User: My target is a bacterial four-helix bundle protein: MQNHNSNFKIDFYKRLIKFSISVIYFCNDIRKDRNLWSVADQLIRSATSIGANIIEAKAASSKLDFLKYFQIALKSANETKYWLIIVKETCPNLLQKADQILKEAEEITKIISSAILTMKGKKKL

The starting minibinder is: DDDDVDDLIEEILLALVEVLKEEVGDDDELDEFVEKFRKKGKGGWRKNEEEIEKFIEFLKEFVKKNPINKDVKDFLLDFLDAL

How does it sit?

Expert: Binder helix 1 lies along target I10, Y13, K14 and I17, while helix 4 covers target I21, I24 and I55. All structures and outcomes here are model predictions, untested by experiment.

User: The first trial is N69E, at a loop residue resting on target Y25. Is the predicted grip stronger or weaker?

Expert: Essentially unchanged. Glutamate also rests on Y25, and its charge seems to add nothing. The starting design remains the current lead.

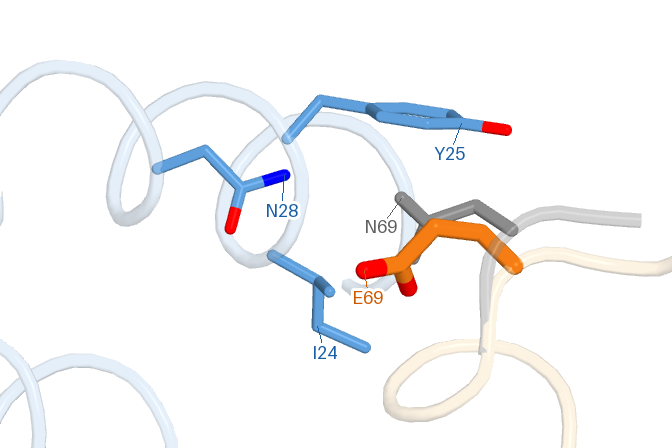
N69E near target Y25, with the old side chain gray, the new one orange and target residues blue. Here and below, any dashes link polar atoms that lie close in one sampled model; the text counts only contacts that most of the models share.

User: Binder F75 sits against target S20, I21, I24 and T48. Does F75Y bring stronger predicted binding?

Expert: Yes, and it is carried forward. Tyrosine keeps those contacts. Its hydroxyl may suit the polar S20 and T48, though no new contact appears here to explain the gain.

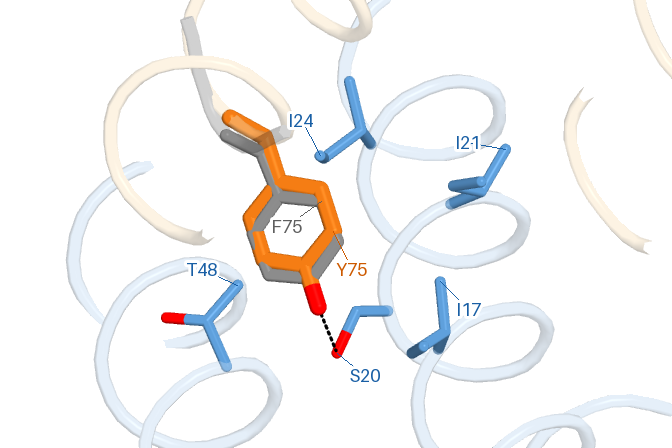
F75Y among target S20, I21, I24 and T48.

User: Binder V19 touches target K14 and I17. With V19I, would modelled binding stay the same?

Expert: Yes. Isoleucine also reaches target K18, but valine apparently covers this patch well enough, and it stays.

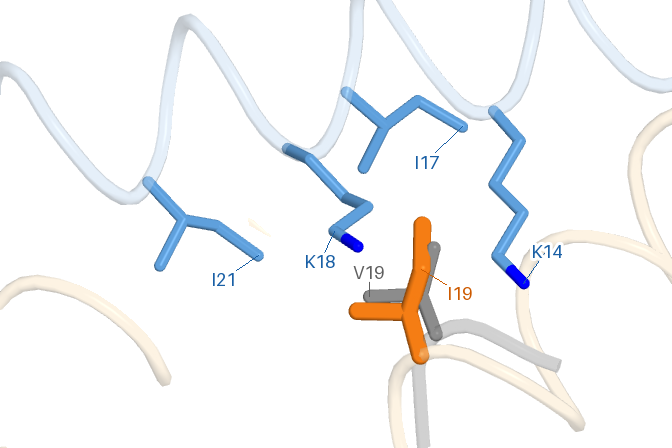
V19I beside target K14, I17 and K18.

User: Binder I9 now lacks a steady contact, and I12 meets target Y13 and I55. Is I9S/I12M a predicted gain, loss or neutral?

Expert: A gain, so both swaps join the current lead. S9 hydrogen-bonds to target K58, and the longer, flexible M12 adds target I54. Binder E11 also gains a hydrogen bond to target S6, and binder L14 and A15 settle against target I10. The helix may seat better, but neither swap can be credited alone.

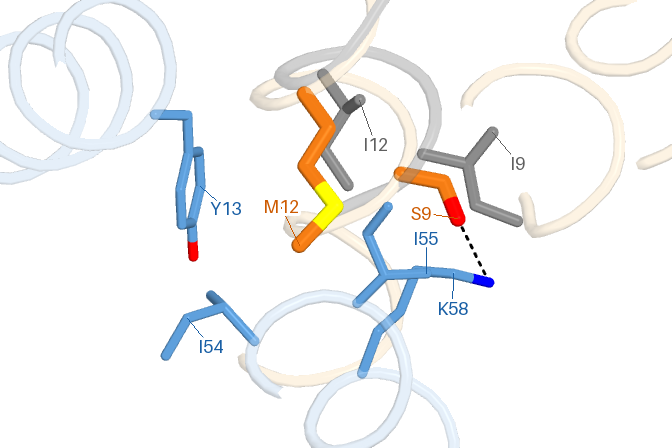
I9S/I12M with target Y13, I54, I55 and K58.

User: Binder L16 leans on target I17. Which way does computed affinity move with L16M?

Expert: Upward, and M16 is kept. It only grazes I17, so the contacts don't explain the improvement.

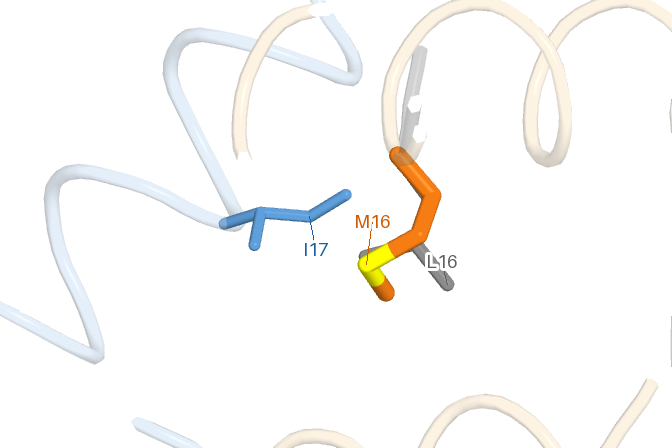
L16M next to target I17.

User: Binder E18 lies against target K14. Could E18Q tighten the predicted hold?

Expert: No, it stays similar, and the swap is set aside. Glutamine makes the same contact, suggesting the charge matters little.

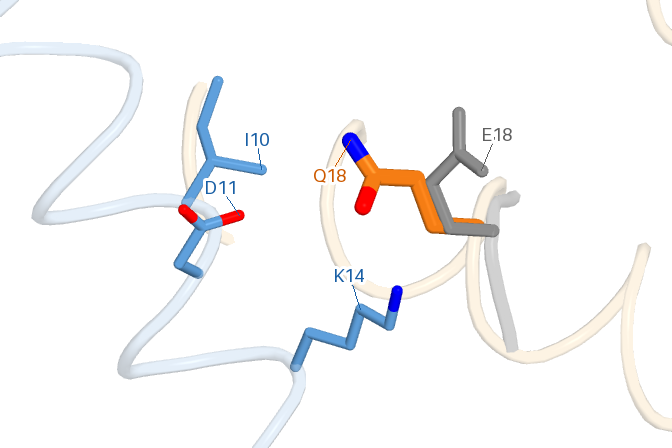
E18Q near target I10 and K14.

User: Binder D71 just brushes target I24 and N28. Does D71A weaken or strengthen the modelled grip?

Expert: Neither. Alanine only skims I24, so this position probably contributes little. D71 stays.

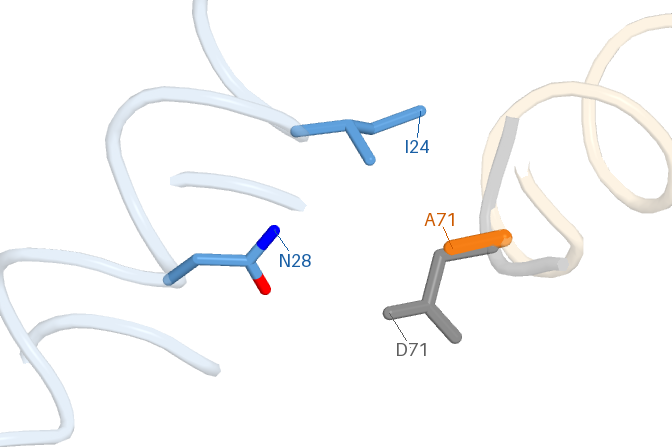
D71A near target I24 and N28.

User: Binder E11 hydrogen-bonds to target S6 and touches K9, I10 and Y13, while binder A82 meets target I55. Does E11A/A82R improve predicted binding?

Expert: No, it matches the current lead, which stands. A11 loses target S6 and I10, while R82 adds target A52. The changes could be minor or could cancel.

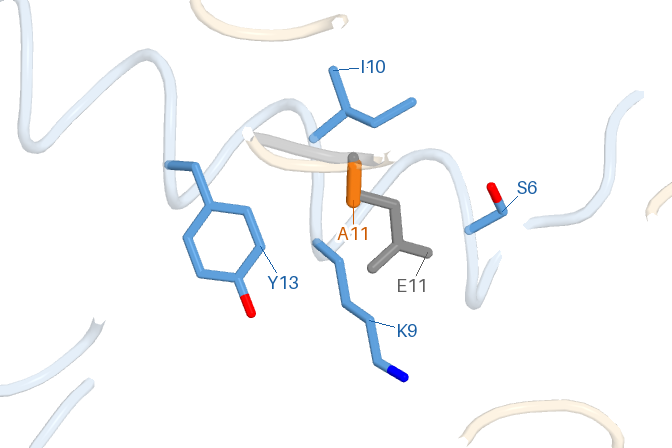
E11A with target S6, K9, I10 and Y13.

User: Binder F79 covers target I17 and I55, and A82 also touches I55. Would F79S/A82L leave computed binding the same?

Expert: No, it would decrease, so the pair is dropped. L82 adds target A52, but S79 leaves I17 and hardly reaches I55. Binder E11 and M12 lose contacts too. Stripping a large ring from a hydrophobic patch is a plausible cause, though neither swap is tried alone.

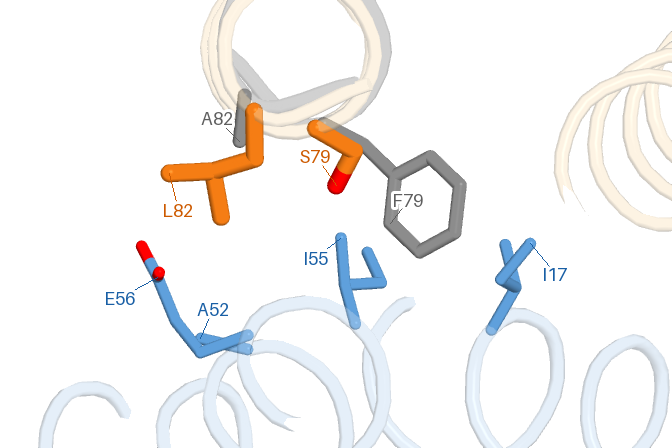
F79S/A82L near target I17, A52 and I55.

User: Binder E22 forms salt bridges with target K14 and K18, and binder E23 touches target I21 and hydrogen-bonds to Y25. How would you label the prediction for E22Q/E23I?

Expert: A loss, and neither is kept. Q22 hydrogen-bonds to K18 but cannot form salt bridges, and I23 gives up Y25 and scarcely meets I21. Either lost polar interaction could be responsible.

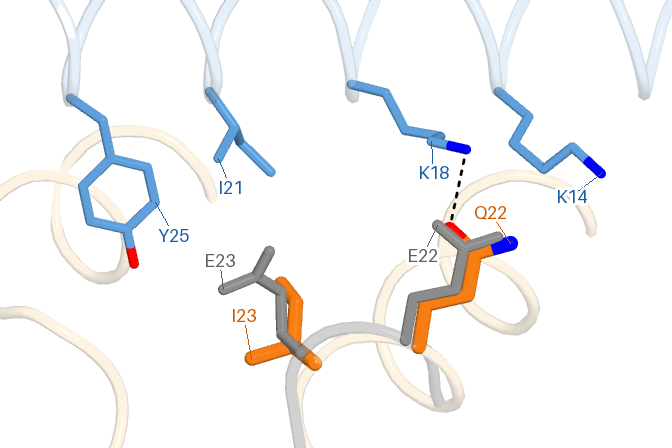
E22Q/E23I facing target K14, K18, I21 and Y25.

User: Binder L14 touches target I10. Binder Y75 now hydrogen-bonds to target S20 while nestling against I21, I24 and T48. Where does predicted affinity go with L14I/Y75R?

Expert: Sharply downward, so the current lead stands. I14 has no steady contact, and R75 leaves S20 and I21, lying against target I24, I44 and T48. Binder E11, M12 and A15 also lose contacts. A charged chain probably suits this largely nonpolar site poorly, but L14I may share the blame.

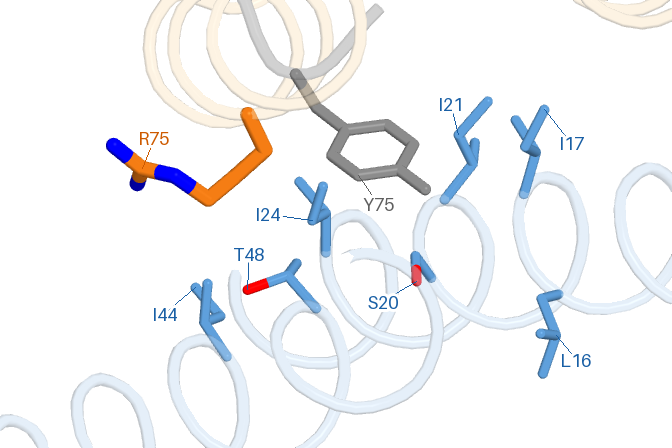
L14I/Y75R, showing position 75 among target S20, I21, I24, I44 and T48.

User: Binder A15 sits against target I10, Y13 and K14. Could A15L give a tighter modelled hold?

Expert: No, a far looser one, so alanine stays. Leucine touches the same residues, but binder E11 loses target S6, K9 and Y13, while binder E23 gains packing on target Y25. The extra bulk likely pushes helix 1 out of position.

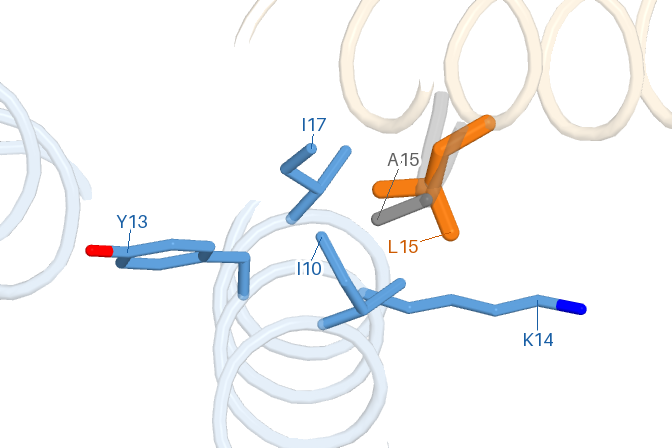
A15L against target I10, Y13 and K14.

User: Binder D2 has no steady contact, and N69 rests on target Y25. What does D2E/N69E do to the predicted grip?

Expert: Very little, so neither is adopted. E2 still finds no partner, and E69 again keeps Y25.

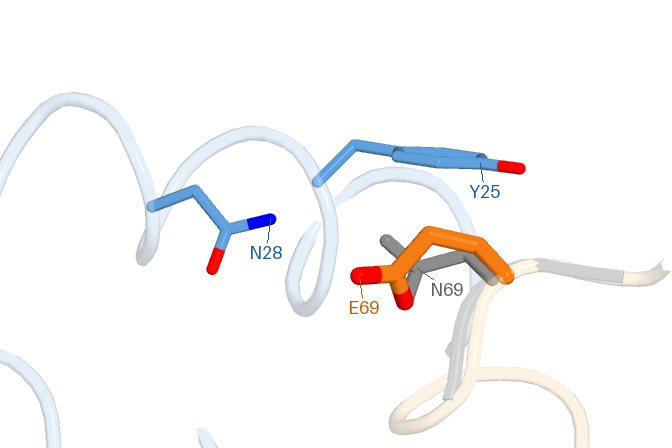
N69E beside target Y25 and N28.

User: Binder S9 hydrogen-bonds to target K58, and N69 still meets target Y25. Is S9T/N69K expected to bind more strongly?

Expert: No, it matches the current lead and is set aside. Threonine's hydroxyl preserves the hydrogen bond, and lysine keeps Y25. Position 69 seems to tolerate either charge.

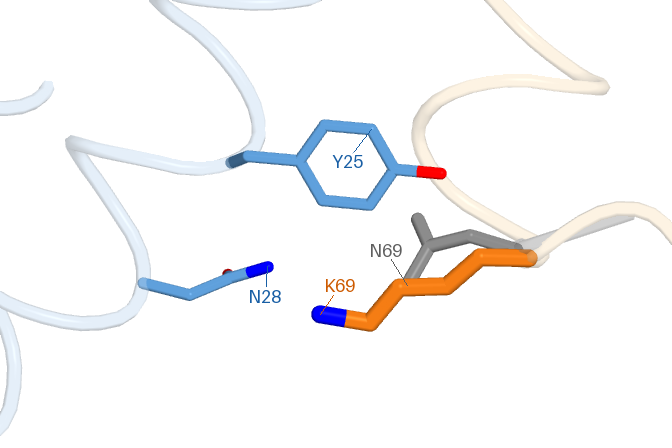
N69K beside target Y25 and N28.

User: Binder L8 touches target Y13 and K58, and E18 meets target K14. Would predicted binding stay the same with L8M/E18Q?

Expert: No, it would increase, and both are carried forward. M8 keeps K58 and trades Y13 for target F66, while Q18 stays on K14. Since E18Q alone is neutral, L8M is the likely source, perhaps because methionine fits well against the F66 ring.

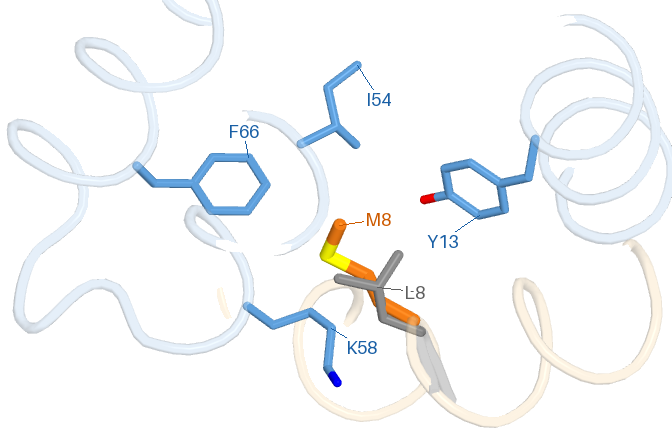
L8M among target Y13, K58 and F66.

User: Binder E22 pairs with target K14 and K18. Is E22D a computed gain, loss or neutral?

Expert: Neutral, so E22 stays. The shorter aspartate loses packing on K18 but keeps the salt bridges, suggesting charge matters more than length.

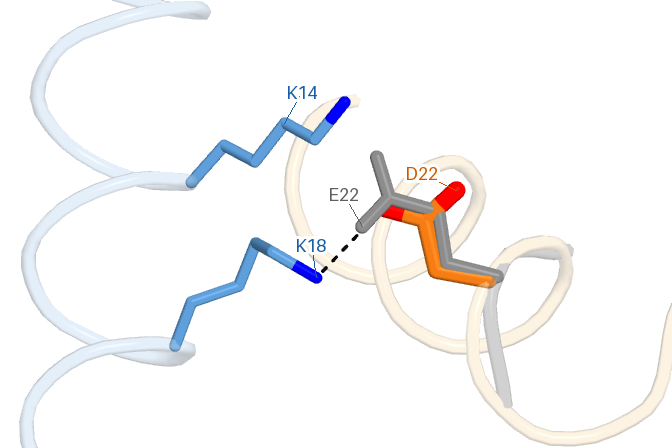
E22D facing target K14 and K18.

User: Which design is best overall?

Expert: The one carrying L8M/I9S/I12M/L16M/E18Q/F75Y, predicted to bind far better than the start, with a confidently modelled interface: DDDDVDDMSEEMLLAMVQVLKEEVGDDDELDEFVEKFRKKGKGGWRKNEEEIEKFIEFLKEFVKKNPINKDVKDYLLDFLDAL

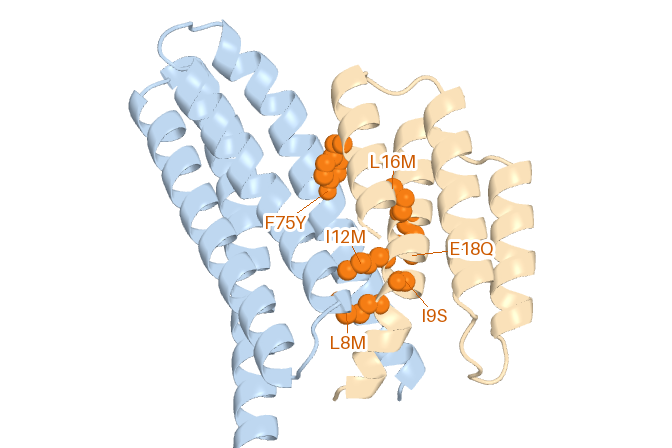
The final complex, with the target pale blue, the binder pale orange and side chains changed from the start as orange spheres.

User: What does this target want from a binder?

Expert: The predictions favor hydrophobic cover from binder helices 1 and 4, with polar partners at the edges. On helix 1, that means methionine at 8 toward target F66, at 12 toward Y13, I54 and I55, and at 16 near I17. They favor a small alanine at 15, valine or isoleucine at 19, a hydroxyl at 9 for target K58, and an acid at 22 for target K14 and K18. On helix 4, they favor tyrosine at 75 by target S20 and phenylalanine at 79 over target I17 and I55. The preferences at 9, 12, 22 and 79 rest partly on paired swaps, and positions 18, 69 and 71 look tolerant.

The clearest thing to avoid is bulk at binder position 15. The paired trials also argue against arginine at 75, a small polar residue at 79, and removing the acids at 22 and 23 together.